Client: The target is a histidine kinase from Coprococcus, possibly just one domain of it: MTCNITDLFYYFTEAICDLLKINLSVVAGFVYSKITEAQKDQKELVVQVASRDLKSRMPEYELIRIIGILIDNALESTAPFGTAYLYLDSRQNQIEIKTRNKGSVKTNEFRQNMFSPGYTTKTGDRHGHGYGLYNLKKLTDKYNGKIYLDTVNTDQGDYIQFDVIV

The starting nanobody is: QVQLVESGGGLVQPGGSLRLSCAASGSILSFPKMGWYRQAPGEQRESVASMLSLGYKLYADSVKGRFTISRDNAKNTVALQMNSLKPEDTAVYYCHALSVRNGNEYHYWGQGTQVTVSS

Folding the sequences together gives this model.
């Protein structure tokens, strides 16, 4: 109904159809590349876009940094044959970037330290791999944005959700 | 509402072939992921084959080279060609579809079709 798969794009799915809604061409191409990367790793990245008029004060080259950090975080925490989710929406010159993956936020230590430079919960990562969330926080703060982290309880299990508004 | 209807199950000798088909109907016409699961008595339901949004196909190691999944988006159907069947393939086979709405997963299952491989 919202996408004419038979007329334009043989065998496109809901995730691919939603990419066509992205009015920001650099963001669209970047998200497509992430879907391809995920599937090569035996993972599905499902994308939903709720606005055809995505707007932010943040330029696209910085938006894709935030989107990339969030997608990479979600996919890294997703097992092979698993699914991660990206949601994009826009209101009042701000973009909402939401990701979900299976898991839960269970410790106050994580919540207190997650944006610290170098912080990681991955044992064995000794150097350079704890900067994603730190950089997310810095970029978001530059534009007076907001970051929300939650555990979403569903009948399919618990999900970690990041919700970033910039 | 989404309905999934399987067909093609039955009894077959070892080494034989079956083709399962699943038609999806309802208010959702496109699914990012569709595939097949199976469950033998006393076992947990396990993934057999799935097709992802860009056409990538995933197979359980136990069926690689013997089973082929295909999807016809125009008919909104998914099929599983099962060749070189073994007694270990005996199970109820379920069609599965994934939809995502507002960031939430919705999993849809067919009623299942019995596949029995026996001498």
């Amino acid at each position: 109904m919202t996408c004419n798969i038979t007329d334009l794009f043989y065998y496109f799915t809901e995730a691919i159809c939603d990419l066509l809604k992205i009015n920001l061409s650099v963001v669209a191409g970047f998200v497509y590349s992430k879907i391809t990367e995920a599937q090569k790793d035996q993972k599905e990245l499902v994308v939903q876009v709720a606005s055809r008029d995505l707007k932010s004060r943040m330029p696209e080259y910085e938006l894709i940094r935030i989107i990339g950090i969030l997608i990479d975080n979600a996919l890294e925490s997703t097992a092979p044959f698993g699914t991660a989710y990206l949601y994009l929406d826009s209101r009042q010159n701000q973009i909402e970037i939401k990701t979900r993956n299976k898991g839960s936020v269970k410790t106050n230590e994580f919540r207190q330290n997650m944006f610290s430079p170098g912080y990681t919960t991955k044992t064995g990562d000794r150097h350079g791999h704890g900067y994603g969330l730190y950089n997310l926080k810095k970029l978001t703060d530059k534009y007076n944005g907001k970051i929300y982290l939650d555990t979403v309880n569903t009948d399919q299990g618990d999900y970690i959700q990041f919700d970033v508004i910039v | 509402q989404v309905q999934l209807v399987e067909s093609g199950g039955g009894l077959v000798q070892p080494g034989g072939s079956l083709r399962l088909s699943c038609a999806a109907s309802g208010s959702i016409l496109s699914f990012p992921k569709m595939g097949w699961y199976r469950q033998a008595p006393g076992e947990q339901r396990e993934s057999v084959a799935s097709m992802l949004s860009l056409g990538y196909k995933l197979y359980a190691d136990s069926v690689k080279g013997r089973f082929t999944i295909s999807r016809d988006n125009a008919k909104n159907t998914v099929a599983l060609q099962m060749n070189s069947l073994k007694p270990e393939d005996t199970a109820v086979y379920y069609c599965h579809a994934l939809s995502v709405r507002n960031g939430n997963e919705y999993h849809y299952w067919g009623q299942g079709t019995q596949v029995t491989v026996s001498s």

Consultant: Every structure here is modeled, and every verdict on binding is a prediction drawn from a computed score, not a measurement.

Client: Numbering sequentially along each chain, what do F31L and Y56D do to the nanobody?

Consultant: The pair is far inferior by the score. F31 in CDR1 only grazes target T13, while Y56 in CDR2 rests against target Q39 and K40. The variant has no reliable placement. Trading that ring for a short, charged side chain may be costly, but the two changes cannot be separated.

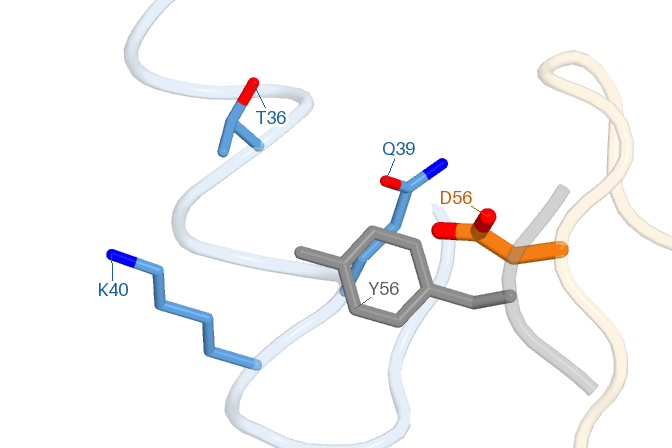
Y56D near target T36, Q39 and K40, with the old side chain gray, the new one orange and target residues blue. In every panel, a dashed line is a polar contact in that particular model; only those that persist from model to model count as bonds in the text.

Client: What about L54D with R101V?

Consultant: They are predicted to destabilize the complex greatly, and no dependable pose emerges. R101 in CDR3 hardly reaches target Q48, but L54 in CDR2 nestles among target I16, Y32, I35, T36 and Q39. Putting a charge in that largely hydrophobic pocket is the likelier problem.

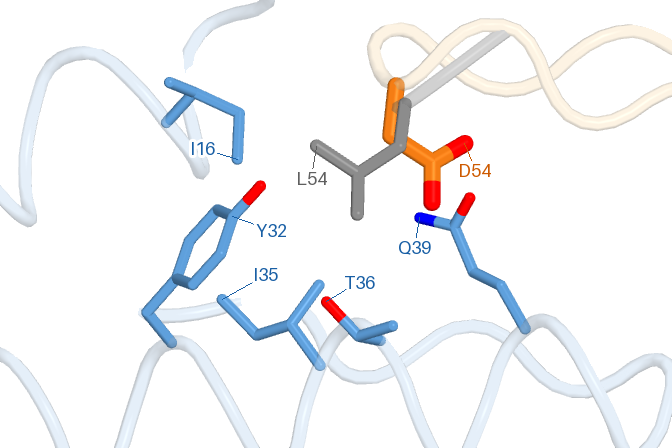
L54D, overlaid on the earlier pose, with target I16, Y32, I35, T36 and Q39.

Client: And Y56F alone?

Consultant: The predicted effect is negative. Phenylalanine keeps the ring that lies against target Q39 and K40, yet the pose becomes uncertain. The hydroxyl seems to matter, although it has no modeled hydrogen bond to explain why.

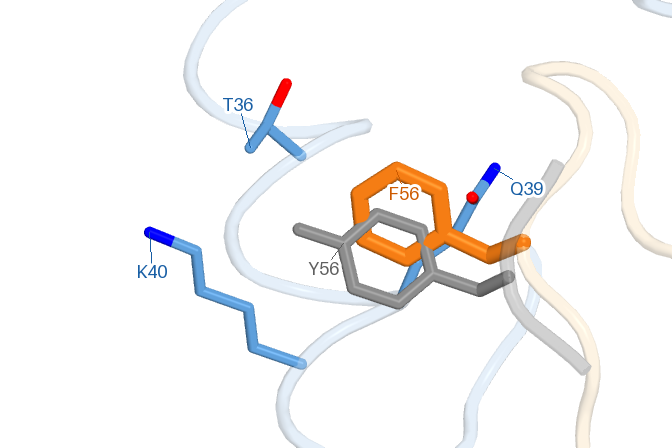
Y56F beside target T36, Q39 and K40.

Client: How does G103Q in CDR3 fare?

Consultant: It is predicted to strengthen binding greatly and becomes the incumbent. Glycine offers only a backbone hydrogen bond to target R100. Glutamine keeps that, adds another from its backbone to target Q48, leans on target Y87 and hydrogen-bonds to target K98. Its long, polar side chain apparently suits these exposed strands, outweighing the bonds lost at binder S30 and N104.

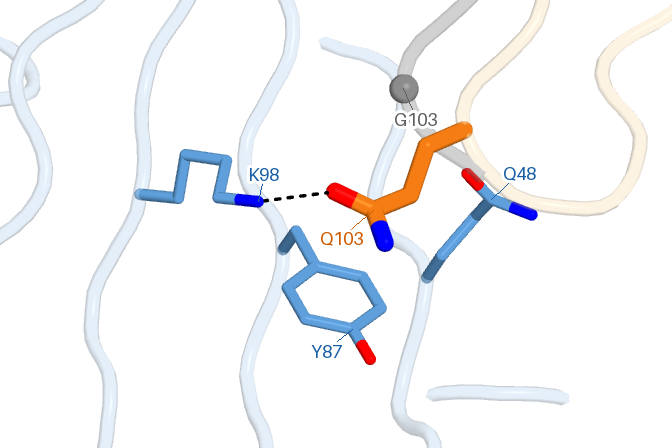
G103Q with target Q48, Y87 and K98.

Client: What happens with L29V and V100M?

Consultant: Together they are predicted to be harmful. Binder position 29 has no consistent contact either way. In CDR3, V100 touches target V46, Q48 and Y85, whereas methionine loses Q48. Compact valine may fit better, though L29V could also affect the shape of CDR1.

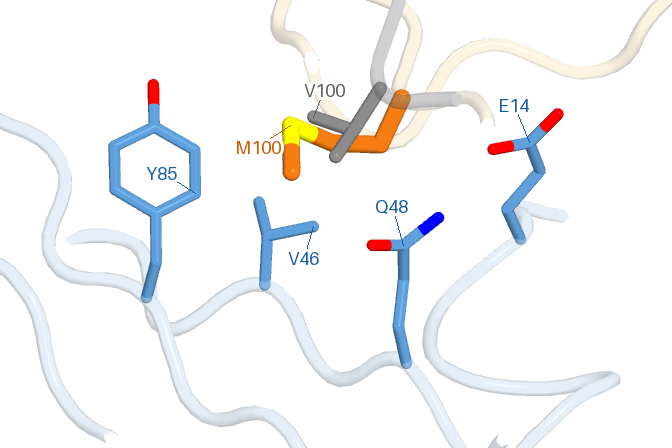
V100M with target E14, V46, Q48 and Y85.

Client: Suppose the next step combines Q103G and H107D?

Consultant: That is far inferior to the incumbent by the score. The pose shifts, and glycine gives up glutamine's bonds to target Q48, R100 and K98. In CDR3, H107 sits against target Q156, which aspartate only brushes. Both losses could contribute.

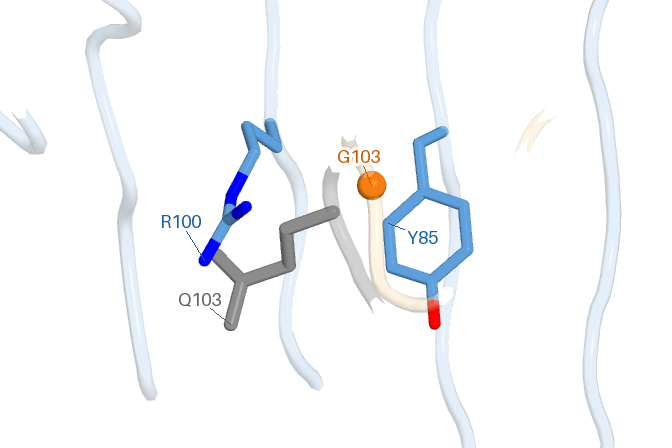
Q103G near target Y85 and R100, with the old binder overlaid on the new pose.

Client: And H107D with Q103 left in place?

Consultant: It is predicted to weaken binding sharply, so the previous loss need not come from glycine alone. No trustworthy pose remains. Histidine's ring may give target Q156 a surface that a small carboxylate cannot.

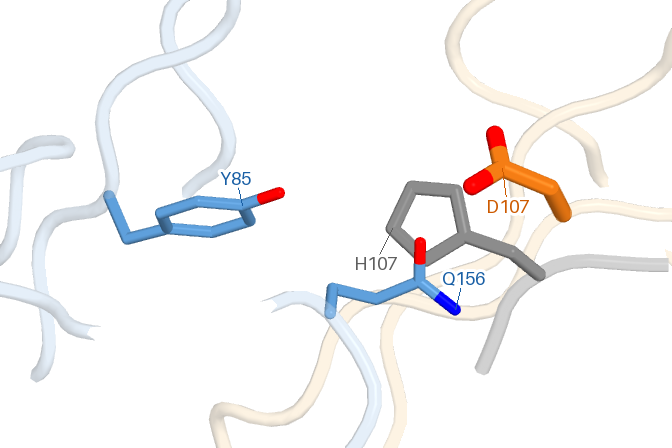
H107D with target Y85 and Q156.

Client: What of F31D and S53T?

Consultant: The predicted effect is strongly negative, with no clear placement. S53 in CDR2 hydrogen-bonds to target Q39 and E44, and threonine's extra methyl might disturb that. Binder F31 has no stable target contact here, but could support its own loop.

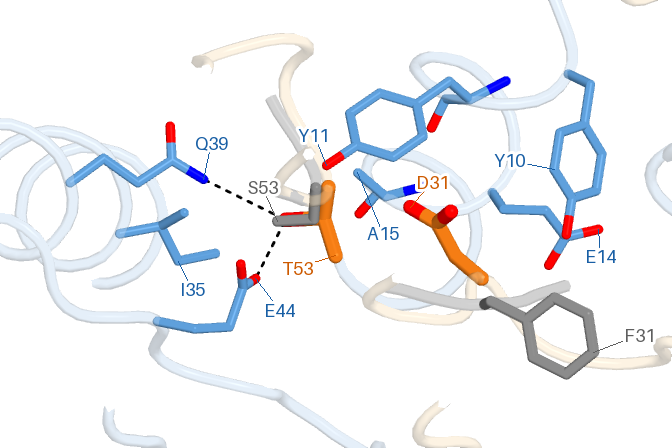
S53T and F31D with target Y10, Y11, E14, A15, I35, Q39 and E44.

Client: Then S53T with E105I?

Consultant: This pair is predicted to destabilize the complex badly. Threonine touches target A15 but loses serine's bonds to target Q39 and E44. In CDR3, isoleucine stays against target Y85 and Y159 without glutamate's hydrogen bonds to them. Polar contacts seem to be lost at both sites with little in return.

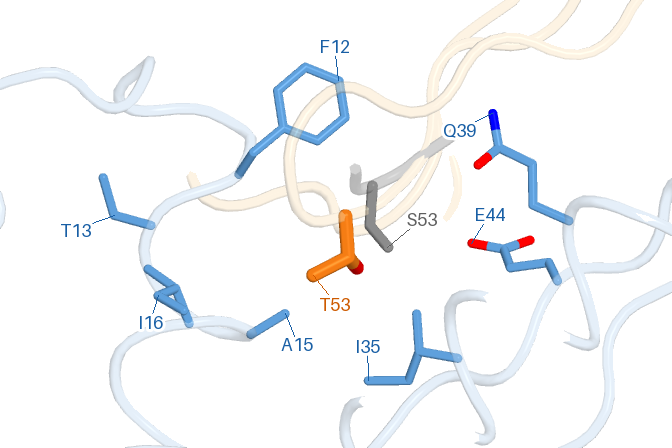
S53T with target F12, T13, A15, I16, I35, Q39 and E44.

Client: How about S50Y and R101S?

Consultant: They are predicted to be harmless but no real help, so the incumbent stays. Position 50 in CDR2 meets target F81 with either side chain, and binder position 101 still just skims target Q48. Binder Q103 gains a hydrogen bond to target Y87, to no evident benefit.

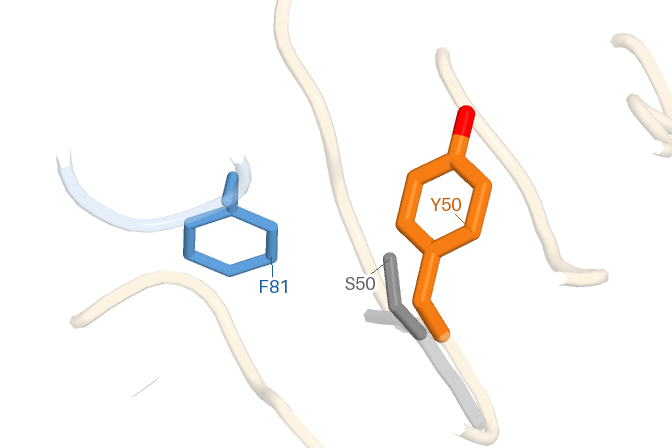
S50Y beside target F81.

Client: What do K33W and E105L do?

Consultant: They are far inferior by the score, and the pose is unresolved. K33 in CDR1 hydrogen-bonds to target T83 and the backbone of target F81, which bulky tryptophan probably cannot reproduce. Leucine also lacks binder E105's ability to bond with target Y85 and Y159. Either could be responsible.

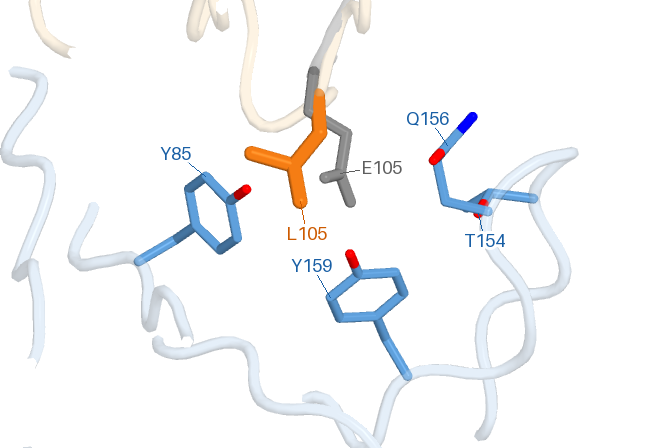
E105L, overlaid on the earlier pose, with target Y85, T154, Q156 and Y159.

Client: And L54F with E105P?

Consultant: These are predicted to be helpful, and both enter the incumbent. Phenylalanine keeps target I16, Y32 and I35 and reaches A15 and L19, while leaving T36 and Q39. A larger hydrophobic group plausibly suits this helical pocket. Proline stays against target Y85 and Y159 and may stiffen CDR3. Neither change earns the credit alone, but binder E105's hydrogen bonds are evidently dispensable in this combination.

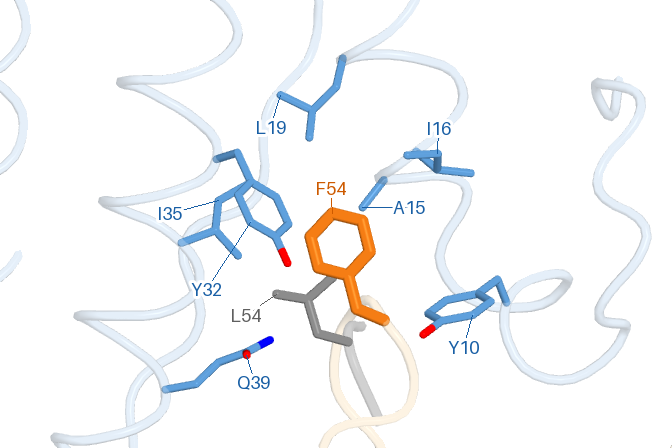
L54F with target Y10, A15, I16, L19, Y32, I35 and Q39.

Client: What comes of P32S and S53I?

Consultant: They are predicted to stabilize the complex, giving a new incumbent. In CDR1, serine keeps proline's contact with target V46 and adds a hydrogen bond to target E44. Isoleucine gives up binder S53's bonds to E44, keeps the backbone bond to target Q39 and settles against target F12 and I16. The pose shifts, bringing binder A24 to target Y11 and binder L29 to target Y10. Perhaps S32 takes over the polar role, freeing position 53 for hydrophobic contact.

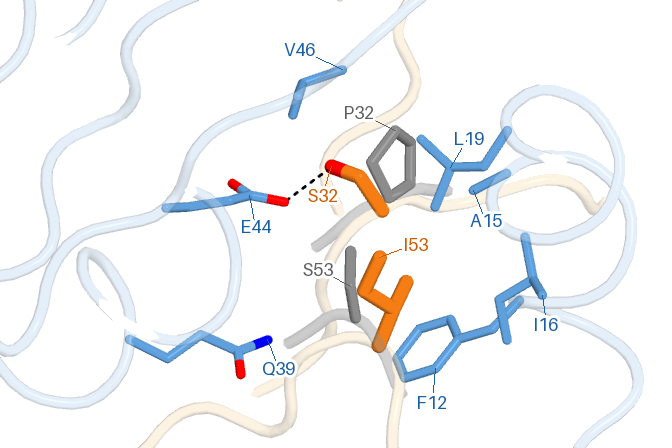
S53I and P32S with target F12, A15, I16, L19, Q39, E44 and V46.

Client: What about S30G and Y56F on this incumbent?

Consultant: The predicted effect is heavily negative, and the binder cannot be placed with confidence. Glycine removes the CDR1 side chain that hydrogen-bonds to target E14. Binder Y56, still against target Q39 and K40, again loses its hydroxyl, which was unfavorable alone earlier.

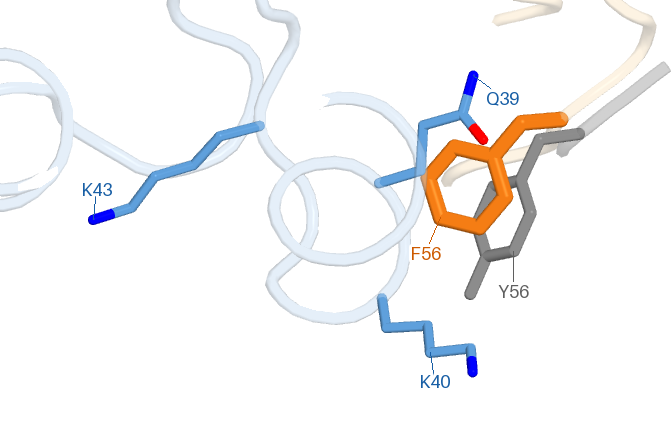
Y56F, overlaid on the earlier pose, with target Q39, K40 and K43.

Client: And L52R in CDR2?

Consultant: It is predicted to weaken binding greatly. Leucine touches target Q39 and E44. Arginine keeps only E44 and forms no salt bridge with it. Binder S32 and I53 lose their bonds to target E44 and Q39 respectively, suggesting that the long, charged side chain disrupts its neighbors.

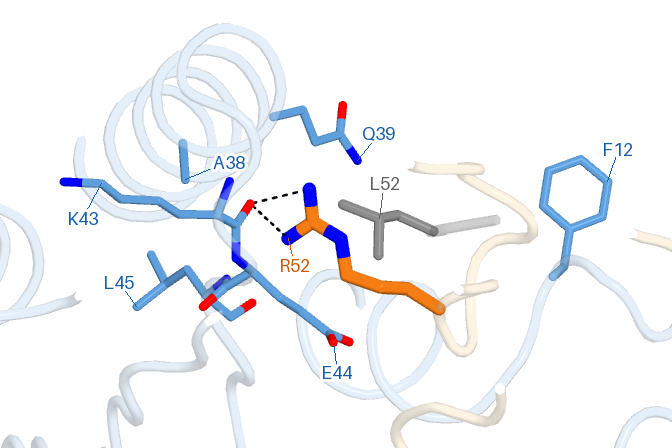
L52R with target F12, A38, Q39, K43, E44 and L45.

Client: How do L58V and L98V fare?

Consultant: They are predicted to be very harmful, leaving no credible pose. L58 in CDR2 contacts target Q42 and F81, and L98 in CDR3 contacts target T83. Valine is still hydrophobic but may be too short at one or both sites.

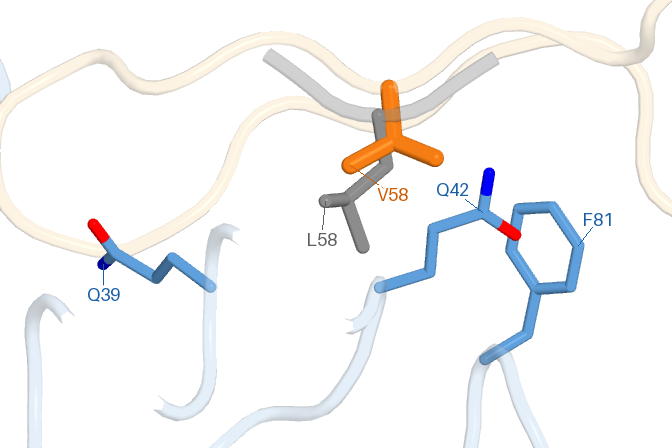
L58V with target Q39, Q42 and F81.

Client: Which design is best overall?

Consultant: The one carrying P32S, S53I, L54F, G103Q and E105P, which is far superior to the start by the score and has a confidently modeled interface: QVQLVESGGGLVQPGGSLRLSCAASGSILSFSKMGWYRQAPGEQRESVASMLIFGYKLYADSVKGRFTISRDNAKNTVALQMNSLKPEDTAVYYCHALSVRNQNPYHYWGQGTQVTVSS

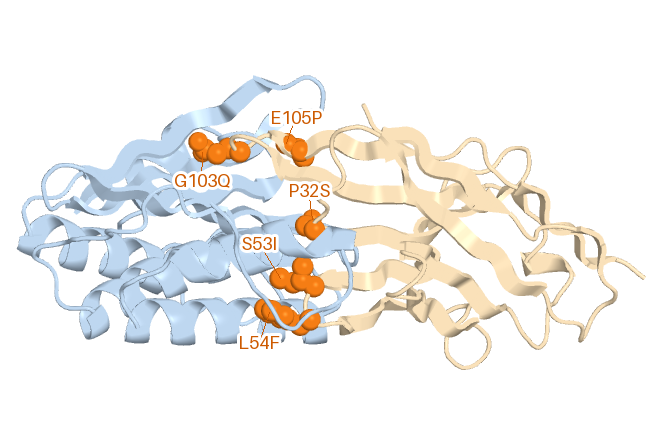
The final complex, with the target pale blue, the binder pale orange and the side chains that differ from the start as orange spheres.

Client: So what does this target want from a binder?

Consultant: The predictions favor hydrophobic side chains at binder positions 53 and 54, against target F12, I16, Y32 and I35, with S32 and K33 supplying polar partners for target E44. CDR1 and nearby framework residues cover target F9 through F12. Along the strands, they favor glutamine at binder position 103, reaching target Y87 and K98, the clearest gain from a single change. Compact V100 and P105 lie against target Y85.

They also favor keeping binder L52, Y56 and H107, and, on evidence from paired changes only, S30, L58 and L98. Positions 50 and 101 look more tolerant. The changes to avoid are arginine at 52, aspartate at 107, removal of the hydroxyl at 56 and, probably, a charge in the pocket around 54.